User: The target is a GCN5-related N-acetyltransferase from Nitrosotenuis, and the binder is a nanobody.

Target sequence: MNAILELLVELGRPAPANKSEKIRFEKMIVAYISNKDKMLLVARENSKIVGLVSIVLMDRLNQVGKEMYIPELIVSSKYRGRGVGRKLVNQCVKIAKSNNCFRIRLESGYARTSSHKFYKKLGFEDYALTFKKILG

Starting nanobody: QVQLVETGGGLVQPGGSLKLSCAASGSTIRDYNMGWYRQAPGKQRELVATMIGNEIIISEDSVKGRFTISRDNAKNTVYLQMNSLKPEDTAVYYCNARNLRRLSVQYWGQGTQVTVSS

Folding the sequences together gives this model.
């Protein structure tokens, strides 16, 4: 559990401010892995968790099959360049095919240029703009 | 089609130990994320411990360090070793198998009662 929380912080998710918030974040992860339309995959090197990918399967109106959305993909900075990210994405492709997904979709911020090159090398395309509105 | 049968529940005094077993048939447990859930009367089913790939995840602080999930692929069986049992651990314990590739494919056992009482 702690290794998963640390990777999420490295990705840019909030760190828990206290024990109560840590328990809340752990329960969010438990709810995620218990959801029938969601999955969390981990990658290991020498018994350490060094990467993770989260998966959501969604319906789209009038589309045959599901869309796989990847909200989080992170490889520990200490273990980058070893093919860990490729292995995680290849597993996502296998899962997507096994669940009759018509595509895989994700977002990568404008500043993440190495990630953009990584995804393009794996057959993804930058096909649309993403918009957000912060609700305060 | 996977069938899961839990055994090893029973009545135990506080501080005691039990080892639950979940025997699987119809497929190899290697193709599944195996886990243990529990449900106390009047409460929702909650995750106790699960394996994601070969990783052990324990969801509740109250069982951390006391409960250990393990597997024996040769016997197609997953275990929950429960030590230092408390009255709060009283529940029906369920085995769960969730397919590693097909997210909608999962199976539940019938459950085994664990009662911790003086």
């Amino acid at each position: 559990m702690n290794a998963i929380l640390e990777l999420l912080v490295e990705l840019g998710r909030p760190a828990p401010a206290n024990k109560s918030e840590k328990i809340r974040f752990e329960k969010m992860i438990v709810a995620y892995i218990s959801n029938k339309d969601k999955m969390l995959l981990v990658a290991r090197e020498n018994s350490k968790i060094v990467g993770l990918v989260s998966i959501v399967l969604m319906d789209r109106l009038n589309q045959v099959g599901k869309e796989m959305y990847i909200p989080e993909l992170i490889v520990s900075s200490k273990y980058r360049g070893r093919g860990v990210g490729r292995k995680l994405v290849n597993q996502c492709v296998k899962i997507a095919k096994s669940n009759n997904c018509f595509r895989i979709r994700l977002e990568s911020g404008y500043a993440r240029t190495s990630s953009h090159k990584f995804y393009k090398k794996l057959g993804f395309e930058d096909y649309a703009l993403t918009f957000k509105k912060i609700l305060g | 089609q996977v069938q899961l049968v839990e055994t090893g529940g029973g009545l135990v005094q506080p501080g005691g130990s039990l080892k639950l077993s979940c025997a699987a048939s119809g497929s190899t447990i290697r193709d599944y994320n195996m886990g243990w859930y529990r449900q106390a009367p009047g409460k929702q089913r909650e995750l106790v411990a699960t394996m994601i790939g070969n990783e052990i995840i324990i969801s509740e602080d109250s069982v951390k360090g006391r409960f250990t999930i393990s597997r024996d692929n040769a016997k197609n069986t997953v275990y929950l070793q429960m030590n230092s049992l408390k009255p709060e651990d009283t529940a029906v314990y369920y085995c769960n198998a969730r397919n590693l590739r097909r997210l909608s494919v999962q199976y539940w056992g019938q459950g085994t009662q664990v009662t911790v009482s003086s």

Where do they meet?

Advisor: The site spans helices, strands and loops, mainly target residues Glu26 to Arg44 and Gln91 to Asn99, along with Ile49, Leu57 and Lys66. Numbering runs sequentially along each chain, without an antibody scheme. All structures and binding changes here are computational predictions, not experimental observations.

User: What does the nanobody mutant Leu100Ile/Arg102Ser do?

Advisor: In CDR3, Leu100 only grazes target Met39 and Ile95, while Arg102 rests against target Ser98. The mutant underperforms in silico, so the parent sequence, the best design so far, stands. No reliable binding pose emerges. Losing the Ser98 contact may matter, but the two mutations cannot be judged separately.

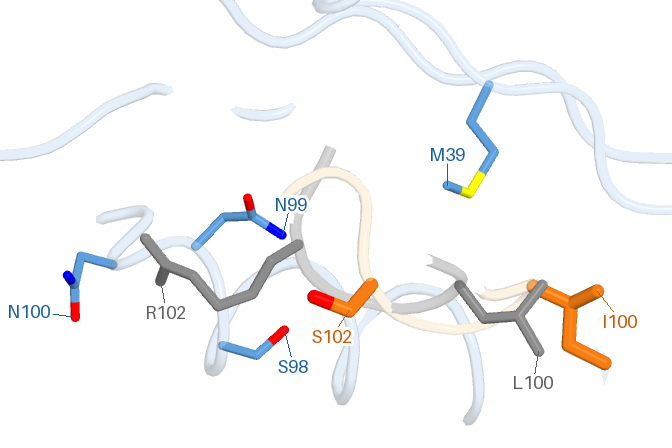
Leu100Ile/Arg102Ser near target Met39, Ser98 and Asn99, with old side chains gray, new ones orange and target residues blue. Each close-up shows one of several predicted models, with close polar atoms joined by dashes; only those that persist from model to model count as bonds in the text.

User: What about Ser59Arg?

Advisor: Ser59 in CDR2 lies against target Val30. Predicted affinity falls, and serine stays. The mutant cannot be placed with confidence; perhaps a long, charged side chain fits poorly beside that nonpolar helix residue.

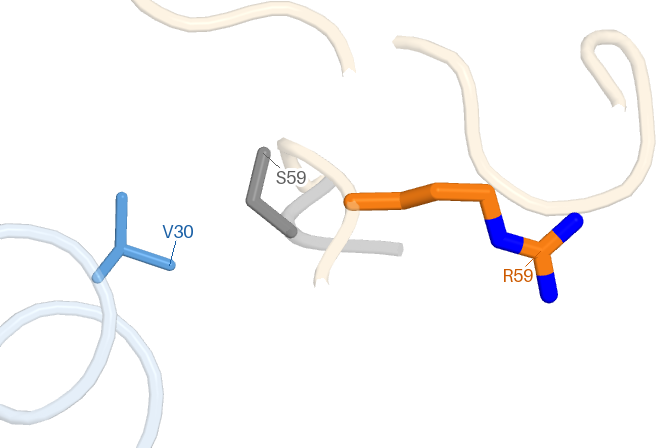
Ser59Arg beside target Val30.

User: And Arg101Leu?

Advisor: Arg101 in CDR3 sits near the similarly positive target Lys94, and its backbone hydrogen-bonds to target Asn99. The mutation is predicted to stabilize the complex and enters the parent sequence. Leucine keeps the backbone bond and packs against Lys94, probably replacing charge repulsion with contact along the lysine's hydrocarbon stem.

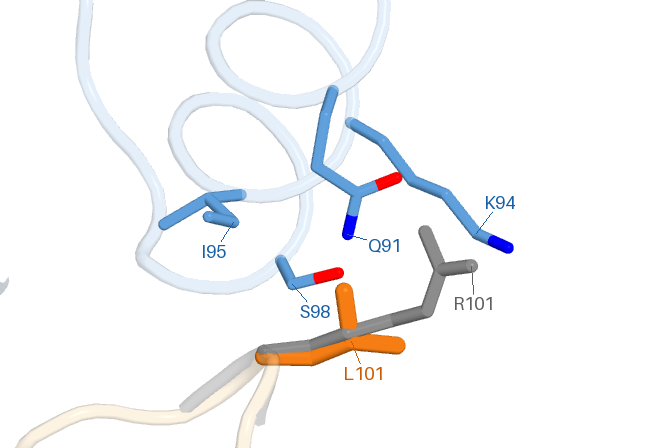
Arg101Leu with target Gln91, Lys94, Ile95 and Ser98.

User: How does Leu103Ala fare?

Advisor: Leu103 in CDR3 nestles among target Asp37, Lys38, Met39 and Leu57, with a backbone hydrogen bond to target Asn99. Alanine is predicted to destabilize the complex and is dropped. The pose is uncertain, but a lone methyl group likely leaves this space underfilled.

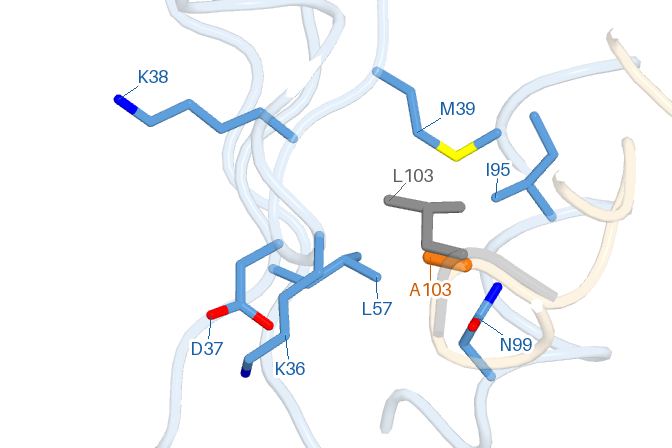
Leu103Ala with target Asp37, Lys38, Met39 and Leu57.

User: What happens with Arg98Asp?

Advisor: Arg98 in CDR3 hydrogen-bonds to the target backbone at Ile33, Asn35, Lys36 and Lys38, and leans on Lys36. Predicted affinity falls sharply, so arginine remains. There is no dependable pose for the mutant. Arginine can donate hydrogen bonds to several carbonyl oxygens at once, whereas short, negative aspartate presumably loses that network.

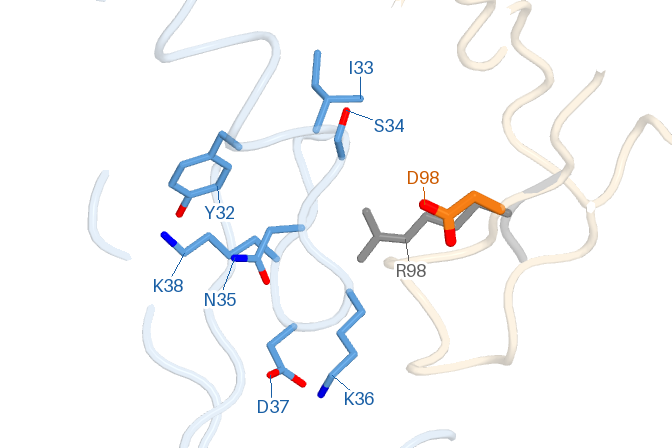
Arg98Asp laid onto the earlier design's pose, with target Ile33, Asn35, Lys36 and Lys38.

User: And Leu101His?

Advisor: Leu101 contacts target Lys94 and bonds through its backbone to target Asn99. The mutant underperforms by a wide margin in silico, and leucine is retained. Its placement is unresolved, though a rigid, polar ring may be a poor match for the lysine stem.

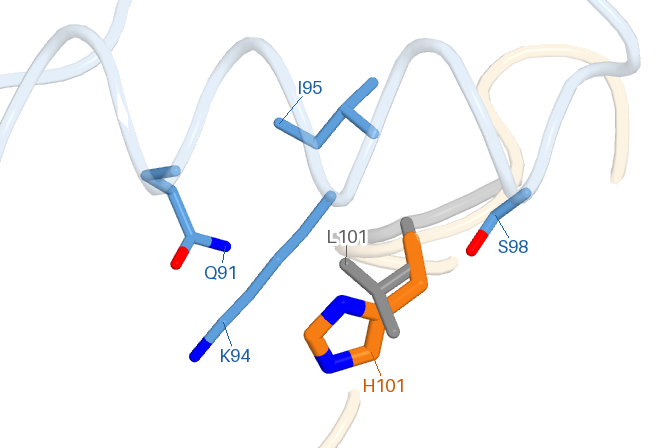
Leu101His with target Gln91, Lys94, Ile95 and Ser98.

User: What does Leu103Ile do?

Advisor: Leu103 touches target Asp37, Lys38, Met39 and Leu57. Predicted affinity rises, making this mutant the parent sequence. Isoleucine gives up Asp37 but keeps the other contacts and the backbone bond, while binder Arg98 gains packing against target Met39. Branching nearer the backbone may settle the loop differently.

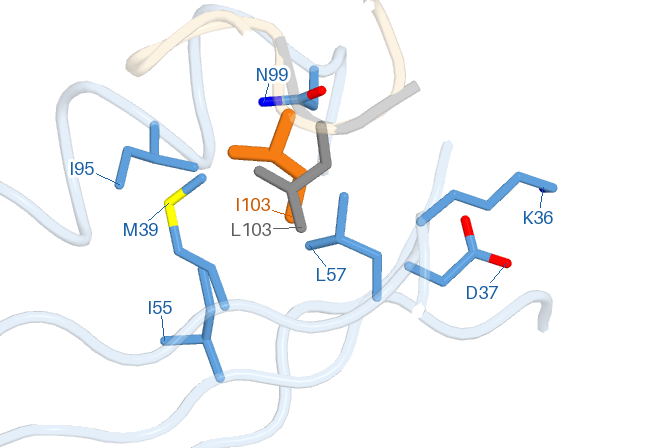
Leu103Ile with target Asp37, Met39, Leu57 and Asn99.

User: How about Gly53Gln/Ser104Arg?

Advisor: Gly53 in CDR2 has no persistent target contact; Ser104 in CDR3 hydrogen-bonds to target Asp37 and the backbone of target Lys36. The pair outperforms in silico, and both are carried forward. Gln53 meets target Leu41 and hydrogen-bonds to the backbone of target Val42. Arg104 forms a salt bridge with Asp37 and packs against it and target Lys66, despite the nearby positive charges of Lys36 and Lys66. Either mutation, or both, could supply the gain.

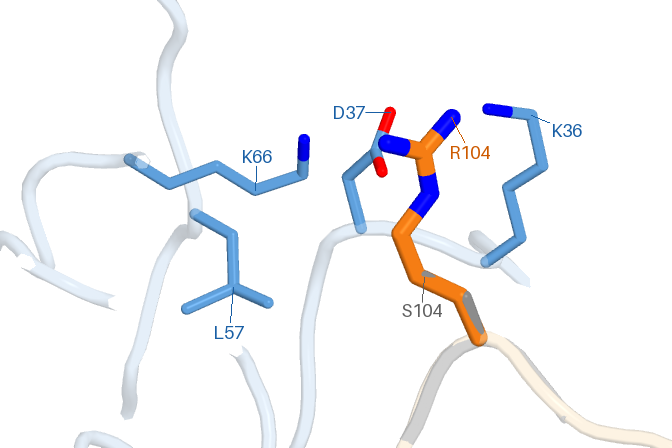
Ser104Arg with target Lys36, Asp37, Leu57 and Lys66.

User: What does Ile103Leu do in this background?

Advisor: Ile103 now packs against target Met39 and Leu57. Predicted affinity is essentially unchanged, so isoleucine stays. Leucine adds contacts with target Asp37 and Lys38, and binder Ile56 reaches target Arg44, but binder Ile52 and Arg98 lose target Ile33 and Met39, respectively. These shifts may cancel, suggesting that isoleucine's earlier advantage depends on context.

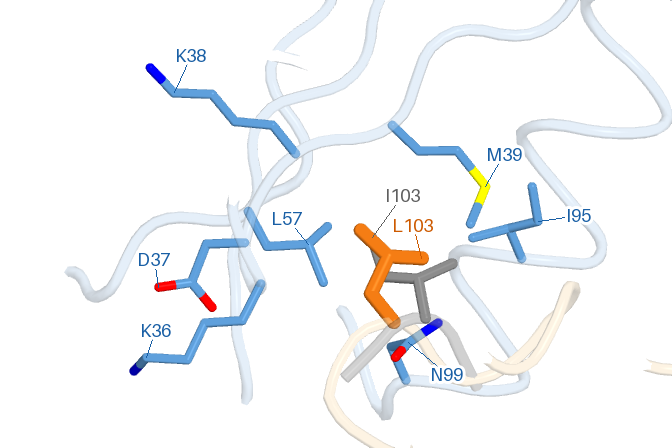
Ile103Leu with target Asp37, Lys38, Met39 and Leu57.

User: And Arg104Trp?

Advisor: Arg104 pairs with the charge of target Asp37 and lies along target Lys66. Tryptophan is predicted to destabilize the complex and is not kept. It hydrogen-bonds to Asp37 and touches target Leu57, Lys66 and Asn99, but this broader packing apparently cannot replace the salt bridge.

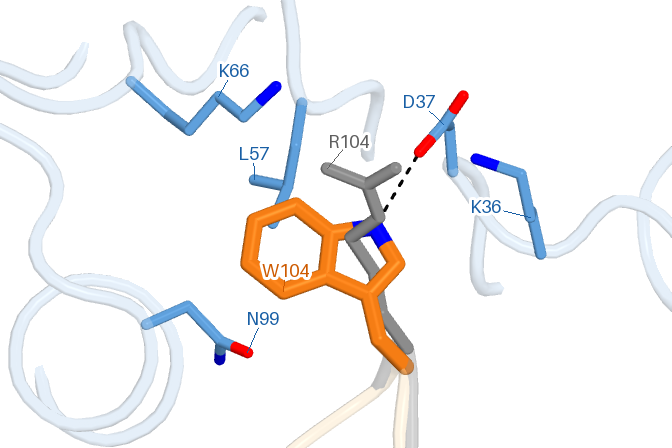
Arg104Trp with target Asp37, Leu57, Lys66 and Asn99.

User: What about Gln53Glu?

Advisor: Gln53 contacts target Leu41 and hydrogen-bonds to the target backbone at Val42. Predicted affinity falls, leaving the parent sequence unchanged. Glutamate touches Val42 but loses both original interactions, plausibly because it lacks the amide hydrogens that glutamine can offer a backbone carbonyl.

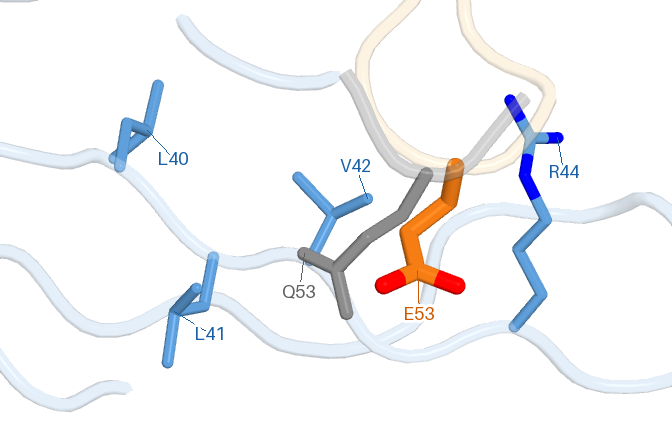
Gln53Glu with target Leu40, Leu41, Val42 and Arg44.

User: How does Arg104Ile fare?

Advisor: Arg104 has its salt bridge to target Asp37 and its contact with target Lys66. This mutation is predicted to destabilize the complex greatly, so arginine stays. No trustworthy pose results. Isoleucine can offer Asp37 neither a charge nor the hydrogen bond that tryptophan makes, which may explain the larger loss.

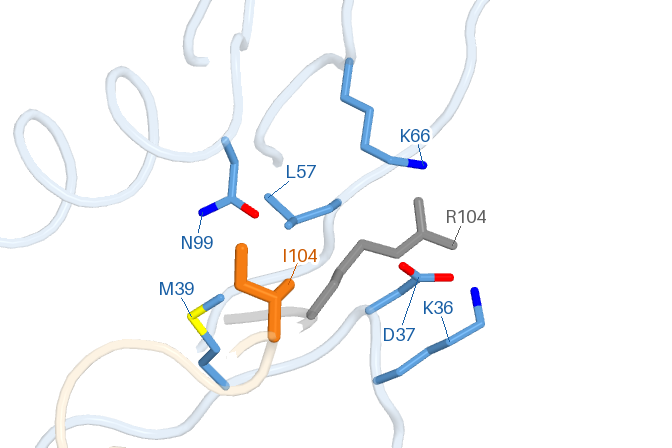
Arg104Ile with target Lys36, Asp37, Leu57 and Lys66.

User: And Ile103Val?

Advisor: Ile103 sits against target Met39 and Leu57, its backbone bonded to target Asn99. Valine underperforms in silico and is set aside. It keeps those contacts and also packs against target Asp37 and Asn99, but binder Arg98 loses Met39. As with alanine, the smaller side chain probably fills the space less well.

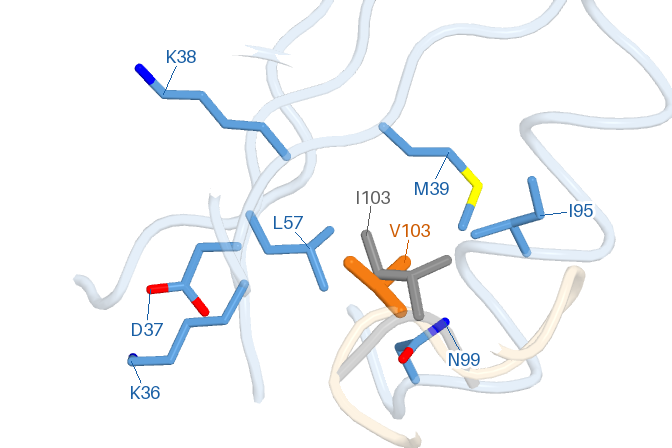
Ile103Val with target Asp37, Met39, Leu57 and Asn99.

User: What does Asn99Tyr do in the nanobody?

Advisor: The binder's own Asn99, in CDR3, only brushes target Met39. Predicted affinity falls, and asparagine remains. Tyrosine makes equally little contact, while binder Arg102 gains a hydrogen bond to the backbone of target Ser98 and binder Ile103 touches target Lys38. These contacts do not explain the decline.

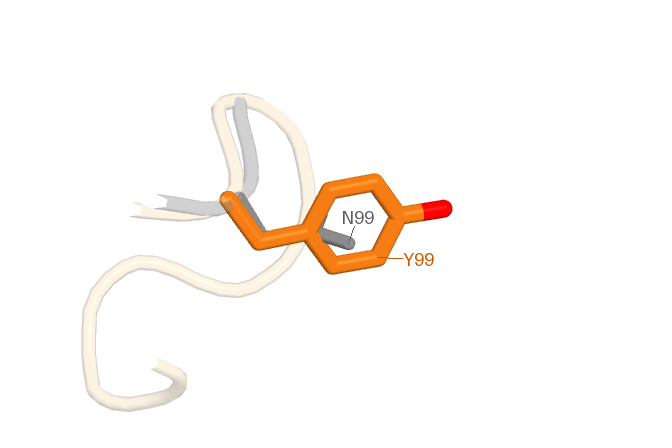
Asn99Tyr, with no target residue close enough to be drawn.

User: What about Glu55Asp?

Advisor: Glu55 in CDR2 forms a salt bridge with target Arg44, touches target Ile49 and hydrogen-bonds to the backbone of target Met1. The mutant outperforms in silico and becomes the parent sequence. Aspartate keeps only the salt bridge; binder Ile56 gains packing against Arg44, and binder Ile52 loses target Ile33. The shorter side chain may draw CDR2 toward Arg44, though the contacts alone leave the cause unclear.

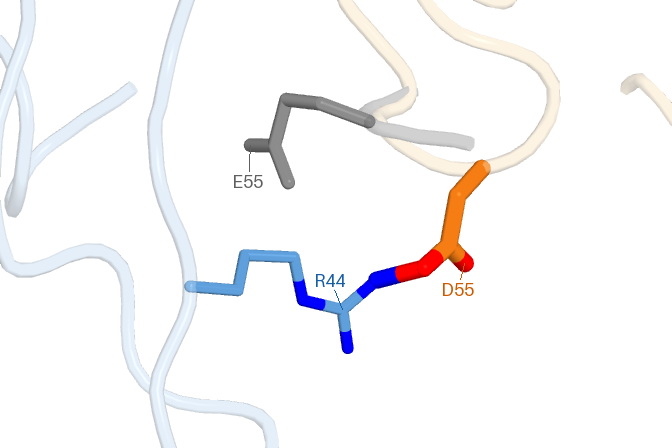
Glu55Asp with target Arg44, the old binder laid onto the new pose.

User: Which design is best overall?

Advisor: The one carrying Gly53Gln/Glu55Asp/Arg101Leu/Leu103Ile/Ser104Arg. It far outperforms the starting nanobody in silico, and its interface is predicted with confidence.

Final sequence: QVQLVETGGGLVQPGGSLKLSCAASGSTIRDYNMGWYRQAPGKQRELVATMIQNDIIISEDSVKGRFTISRDNAKNTVYLQMNSLKPEDTAVYYCNARNLLRIRVQYWGQGTQVTVSS

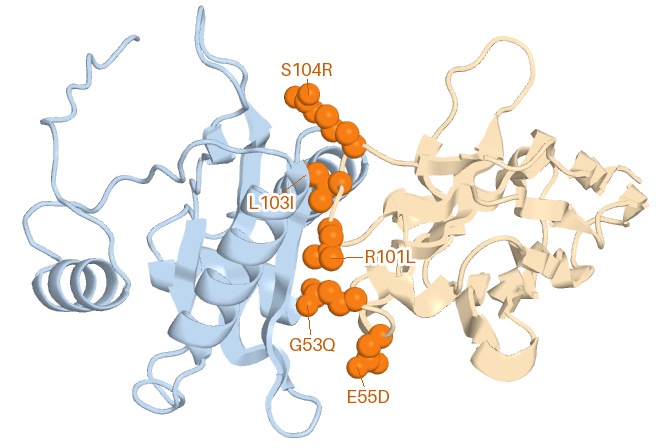
The final complex, with the target pale blue, the binder pale orange and side chains that differ from the start as orange spheres.

User: What does this target want from a binder?

Advisor: In CDR3, the predictions favor arginine at 98 to engage the target backbone, leucine at 101 against target Lys94, isoleucine or leucine at 103 against target Met39 and Leu57, and arginine at 104 to pair with target Asp37. In CDR2, they favor glutamine at 53 for the backbone of target Val42, and the short acid aspartate at 55 for target Arg44.

They disfavor acids at binder positions 53 and 98, histidine or arginine at 101, smaller side chains at 103, and hydrophobic replacements at 104. Arginine at 59, tyrosine at 99 and the Leu100Ile/Arg102Ser pair also lower predicted affinity.